# Substitutions in a minibinder against the CheW-like domain of CheA

The target was the CheW-like domain of CheA, a chemotaxis histidine kinase from Cereibacter sphaeroides. The site combined hydrophobic side chains from strands and helices with two loop regions carrying aromatic, polar and charged residues.

Target sequence: VLDGMVVDVGGQTMVVPVSAIVETLRPRPADIHVLGSGDQVVAIRGSLVPIVDCGSIFGFRAPVRSYEESVLLLVETARQKLCALVVDTIHDQRQVVIKGLENGYGRIPGVAAATILGDGRIALIIAPEEAVDIGTS

The starting design was a 76-residue minibinder that faced the site with two helices.

Starting sequence: GPSEKIVRNMIDYAEKIINDLEKIYDNGIEVDPDILAINLTMLNATVLFLRRAISYDPKEISRLIRRAERLFRLFQ

Folding the sequences together gives this model.
Amino acid sequence: VLDGMVVDVGGQTMVVPVSAIVETLRPRPADIHVLGSGDQVVAIRGSLVPIVDCGSIFGFRAPVRSYEESVLLLVETARQKLCALVVDTIHDQRQVVIKGLENGYGRIPGVAAATILGDGRIALIIAPEEAVDIGTS
Amino acid sequence: GPSEKIVRNMIDYAEKIINDLEKIYDNGIEVDPDILAINLTMLNATVLFLRRAISYDPKEISRLIRRAERLFRLFQ
Repeated sequence: VLDGMVVDVGGQTMVVPVSAIVETLRPRPADIHVLGSGDQVVAIRGSLVPIVDCGSIFGFRAPVRSYEESVLLLVETARQKLCALVVDTIHDQRQVVIKGLENGYGRIPGVAAATILGDGRIALIIAPEEAVDIGTS
Repeated sequence: GPSEKIVRNMIDYAEKIINDLEKIYDNGIEVDPDILAINLTMLNATVLFLRRAISYDPKEISRLIRRAERLFRLFQ
């Protein structure tokens, strides 16, 4: 059983483990900055935090051009690296049962498992540390 | 854009799932409907990724996508 935040990314229902989530936020345009490298960061309480667009790293949709209609999930990895994951919509927080424990296929990078929600939808469980590594490489 | 290593991993992953699903369909193998649905969802996520990375290997990726699209129709 996993405590997860149910979200949508590019039409795909996903689950983000709540244990990794520090907070959720809707950024103001003034808080978004583009570095000289082209990387985007969000200013949160005096810190600049890298932005990782989940829709982009998984290829579910084109990269967002403006975060004004997006929701950011501020996550912290085991190595205490902060990152803001972009998702399209947050639905709710719920406990889910991991159904895709059998293997033999390998894994999608950044996806830890799958689950079946109470309404029958299949959700993909994000591996936050992997997603952050993919998006900040 | 995604690294070549990530794209190659996704190609390999797609082929494994596609091969297994083709075998299941062709041989009439009974599979737990929930497990089948999960595998089809994982394949769909993989196809979405590969479509946006098609330039890395257009011929192989196009072939995998065509095979996956057939499976989606067969298992719908």

Each mutant was built on the template, meaning the best design up to that point. All structures and binding outcomes were computational predictions, and none was measured.

## F49D + R52Q

On binder helix 2, F49 rested against target F58, while R52 lay along target G59 and R61 and hydrogen-bonded to the G59 backbone. On evaluation, the mutant was predicted to bind far more weakly than the template and was dropped. It could not be placed reliably on the target. Losing an aromatic ring and a long hydrogen-bond donor together probably unseated this end of the helix.

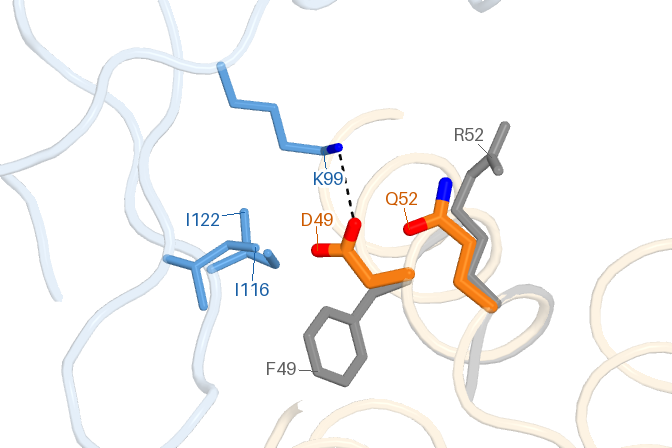
F49D + R52Q with the old binder overlaid on the new pose, showing old side chains in gray, new ones in orange, and target K99, I116 and I122 in blue. Here and below, any dashes link polar atoms that lie close in one sampled model; the description keeps to bonds found in a majority of the models.

## N9R + Y13F

On binder helix 1, N9 had no stable partner, and Y13 lay across the target loop from Y105 to I108. With both substitutions introduced, the predicted verdict was improvement, and the mutant became the template. R9 reached target P109 and formed a salt bridge with target E130. F13 kept the tyrosine's partners, although binder I17 eased off target Y105. The hydroxyl thus seemed dispensable, but the gain could have come from either substitution.

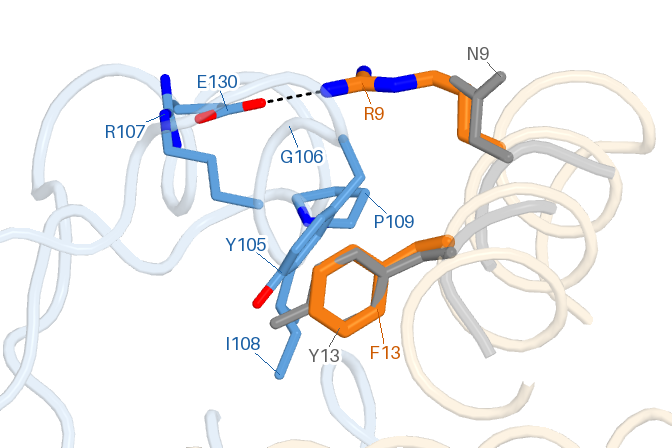
N9R + Y13F with target Y105, G106, R107, I108, P109 and E130.

## M10Y + I17L

In helix 1, M10 sat against target I108 and P109, and I17 grazed target Y105. Swapping in tyrosine and leucine left predicted binding about level with the template, which was retained. Y10 kept both partners and hydrogen-bonded to the target P109 backbone, while L17 settled on target Y105. Binder R9 lost its salt bridge, so gains and losses may have cancelled, or each may have mattered little.

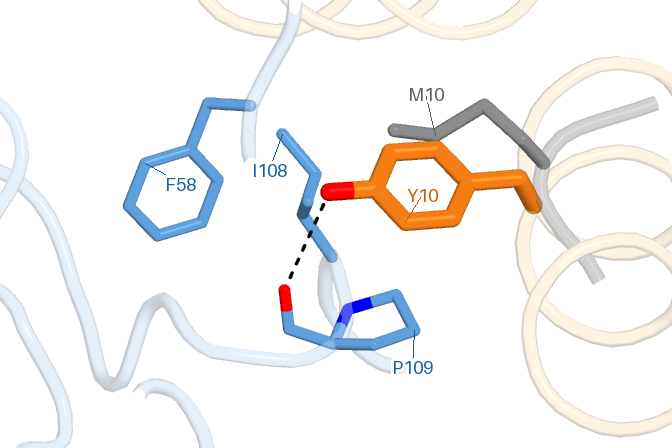
M10Y with target F58, I108 and P109.

## K16I + L48H

K16 on helix 1 touched target Y105, and L48 on helix 2 leaned on target F60. Under these substitutions, computed affinity fell sharply, and neither was kept. I16 shifted to target N103, H48 only skimmed target F58 to F60, and binder F13 and N39 both lost target Y105. A more polar ring likely suited target F60 poorly, though the disturbance around target Y105 could have been equally costly.

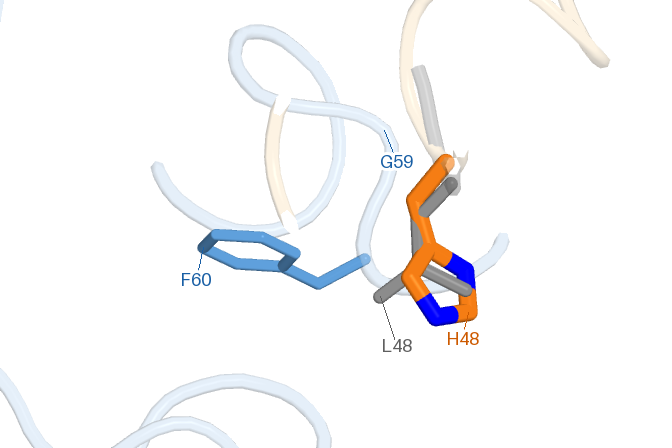
L48H beside target G59 and F60.

## I38W + F49G

On helix 2, I38 nestled among target K99, A114, I116 and I122, and F49 met target F58. This mutant was modelled as binding far more weakly than the template and was set aside. No dependable bound arrangement emerged. Tryptophan may have been too large for the isoleucine's niche, while glycine removed an aromatic contact and probably loosened the helix.

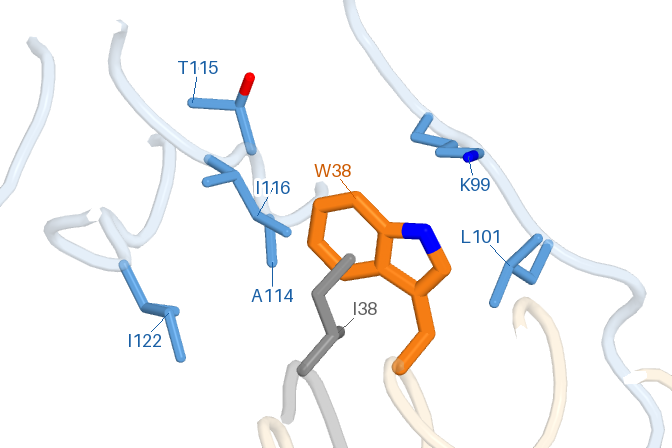
I38W with target K99, L101, A114, T115, I116 and I122.

## D34T + T41V

Both helix 2 residues faced target strands, D34 touching I116 and T41 touching I122 and L124. Once the pair was introduced, the computed verdict was essentially no change, so the template stood. V41 kept the partners of the similarly shaped threonine, but T34 scarcely reached target I116. Binder A37 lost target I122, and binder I38 lost target I116. The hydroxyl at position 41 appeared unnecessary.

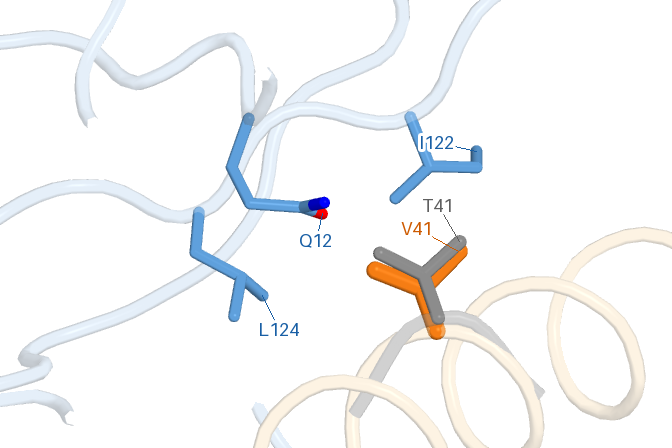
T41V with target Q12, I122 and L124.

## D20F + A37W

D20 on helix 1 lay against target Y105, and A37 on helix 2 against target I122. Swapping in the two aromatics gave a weaker predicted binder, which was not carried forward. Both new residues kept the old partners, and binder I17 and M42 gained contact with target Y105, so the contacts did not explain the decline. Strain from fitting tryptophan into an alanine's space was one possibility.

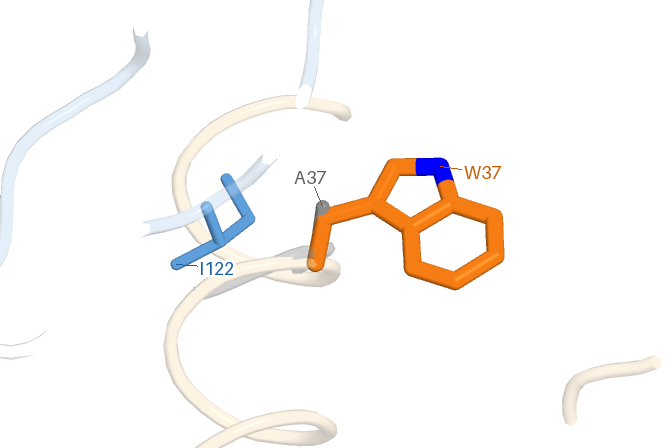
A37W beside target I122.

## R9K + M42L

R9 on helix 1 touched target P109 and paired with target E130, while M42 on helix 2 contacted target L101 and I108. Under these substitutions, expected affinity hardly moved, and the template stayed. K9 kept target P109 without the salt bridge, and L42 only brushed target L101, I108 and L124. This suggested that the bridge was not essential, although a new hydrogen bond from binder D20 to target Y105 may have compensated.

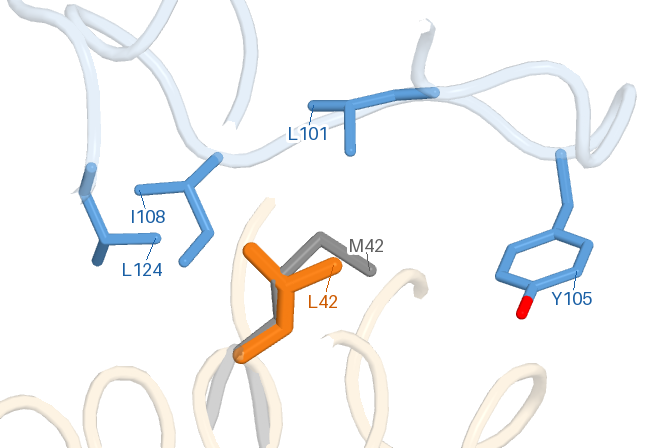
M42L with target L101, Y105, I108 and L124.

## R9M + R52E

Two binder arginines were replaced: R9, which met target P109 and E130, and R52, which engaged target G59 and R61. When evaluated, the mutant was predicted to bind far more weakly than the template and was discarded. M9 still touched target P109, but E52 lost the backbone hydrogen bond and barely reached target G59. Glutamate could not donate that bond and offered the wrong charge for a backbone carbonyl. Since the R9 bridge had been lost before without evident cost, R52E was the likelier cause, though it was not tested alone.

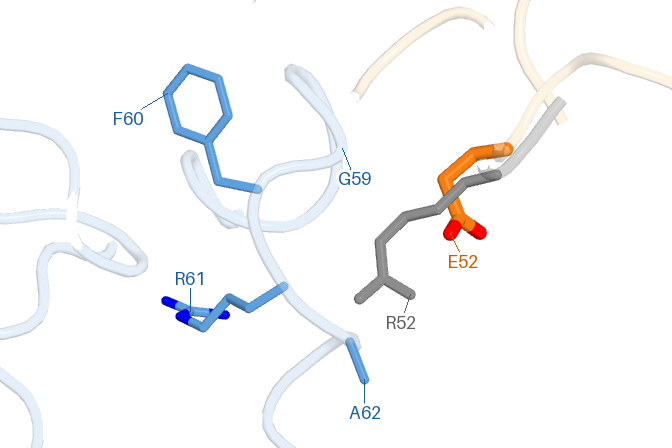
R52E with target G59, F60, R61 and A62.

## D20Y + I35D

D20 on helix 1 rested on target Y105, whereas I35 on helix 2 had no lasting target contact. With these substitutions in place, the prediction was improved binding, and the mutant became the template. Y20 lay against target N103 and Y105 and hydrogen-bonded to N103, while D35 just reached target K99. Binder I17 and M42 also closed onto target Y105. The tyrosine hydroxyl, absent from the earlier F20, may have helped, as may an acid near the target lysine.

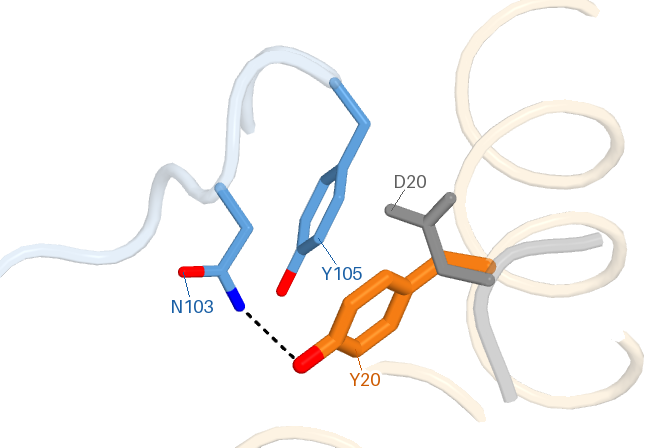
D20Y with target N103 and Y105.

## I17L + N39E

Both binder residues addressed target Y105, I17 by packing from helix 1 and N39 by a hydrogen bond from helix 2. Swapping in leucine and glutamate produced a slightly stronger predicted binder, adopted as the template. L17 stayed on target Y105. E39 lay along target L101 and Y105 and hydrogen-bonded to target N103 and Y105. Its longer reach was a plausible source of the small gain, but a contribution from leucine could not be excluded.

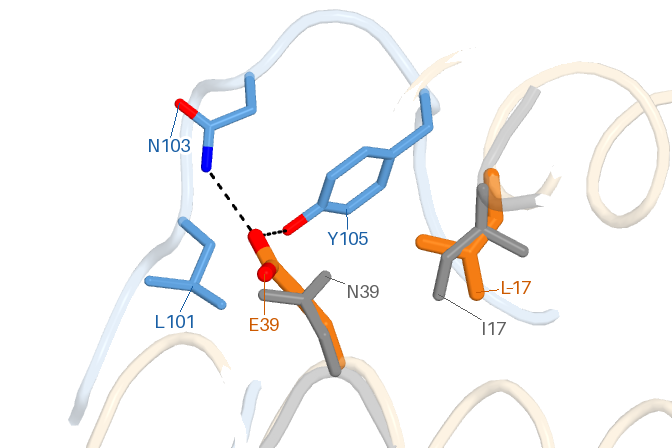
I17L + N39E with target L101, N103 and Y105.

## F13L + F49H

F13 on helix 1 covered target Y105 to I108, and F49 on helix 2 touched target F58. Under this pair, modelled affinity moved downward, and the template was kept. L13 lost target R107, and binder Y20, D35 and I38 gave up some packing on the same loop. H49 contacted target F58 and G59 and hydrogen-bonded to the F58 backbone. That polar contact apparently did not make up for replacing two broad hydrophobic rings.

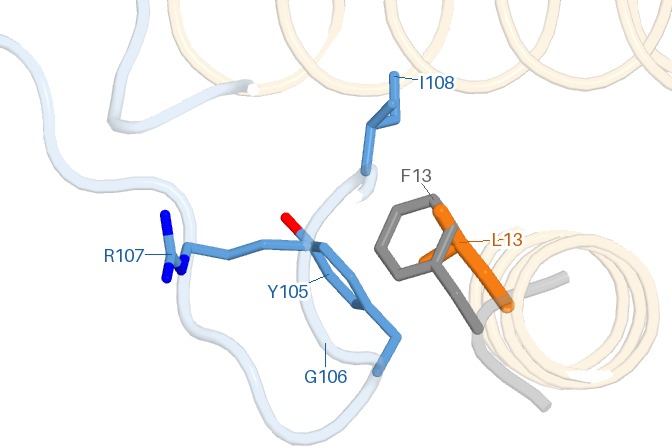
F13L with target Y105, G106, R107 and I108.

## D32W + A45M

D32, in a binder loop, made only glancing contact with target K99, while A45 on helix 2 sat against target F60. The mutant was computed to bind far more weakly than the template and went no further. Its position on the target was too uncertain to assign contacts. Methionine may have wedged apart a close fit, although tryptophan could also have disturbed the binder loop.

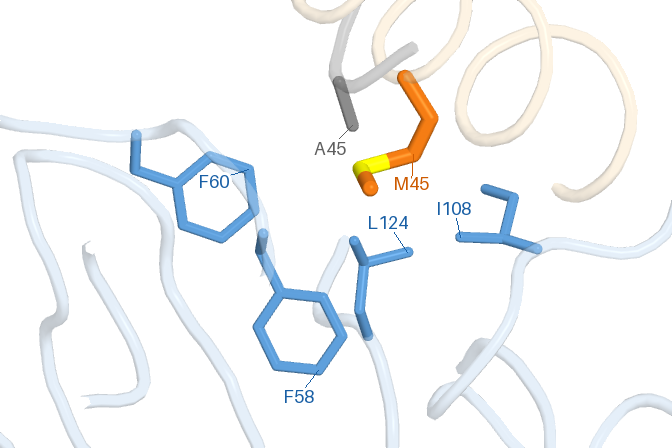
A45M with target F58, F60, I108 and L124.

## F13E + D34W

F13 on helix 1 spanned target Y105 to I108, and D34 on helix 2 touched target I116. With both replaced, the predicted verdict was impairment, leaving the template unchanged. E13 hydrogen-bonded to the target R107 backbone but lost target Y105 and I108. W34 spread over target I116, G120 and I122. The loss of hydrophobic cover at position 13 probably outweighed that added packing.

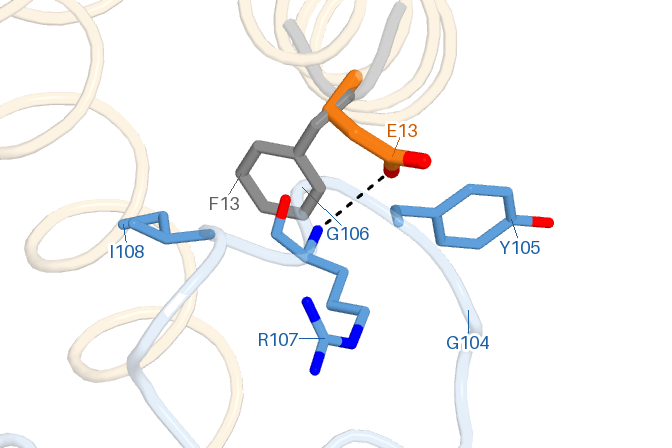
F13E with target G104, Y105, G106, R107 and I108.

## I6R + E39K

I6 on helix 1 touched target I134, and E39 on helix 2 engaged target L101, N103 and Y105. Swapping in the basic residues gave a slightly weaker predicted binder, which was not adopted. R6 kept target I134 and hydrogen-bonded to the target I57 backbone. K39 retained target Y105 and formed a salt bridge with target E102, but lost target L101 and N103. Binder D35 lost the salt bridge it had by then formed with target K99 and sat near the like-charged target E102. The new polar contacts may therefore have cost a little more than they returned.

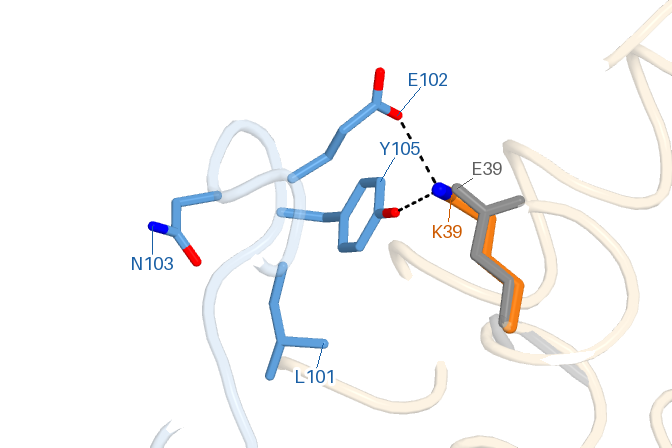
E39K with target L101, E102, N103 and Y105.

## The final design and the target's preferences

The best design carried N9R + Y13F + I17L + D20Y + I35D + N39E and was predicted to bind far more strongly than the start, with a confidently modelled interface.

Final sequence: GPSEKIVRRMIDFAEKLINYLEKIYDNGIEVDPDDLAIELTMLNATVLFLRRAISYDPKEISRLIRRAERLFRLFQ

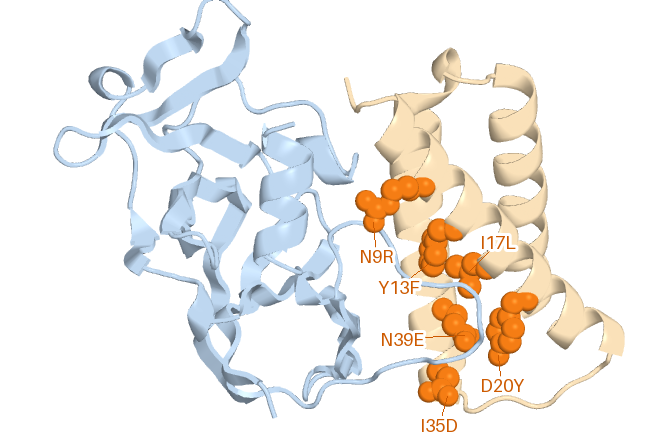
The final complex, with the target in pale blue, the binder in pale orange and side chains that differ from the start as orange spheres.

Because substitutions came in pairs, preferences at single positions remained inferences. Along binder helix 1, the predictions favored phenylalanine at 13 over the target Y105 to I108 loop, an aliphatic residue at 17, and tyrosine at 20 beside target N103. Arginine or lysine served at 9. On helix 2, they favored aspartate at 35 near target K99 and, slightly, glutamate at 39 to hydrogen-bond with target N103 and Y105.

Elsewhere on helix 2, they favored compact side chains at 37, 41 and 45, isoleucine at 38 against the target strands, leucine at 48 on target F60, phenylalanine at 49 on target F58, and arginine at 52 for the target G59 backbone. They argued against added bulk at binder positions 37, 38 and 45, giving up the ring at 13, polar replacements at 48 or 49, glycine at 49, and glutamine or glutamate at 52.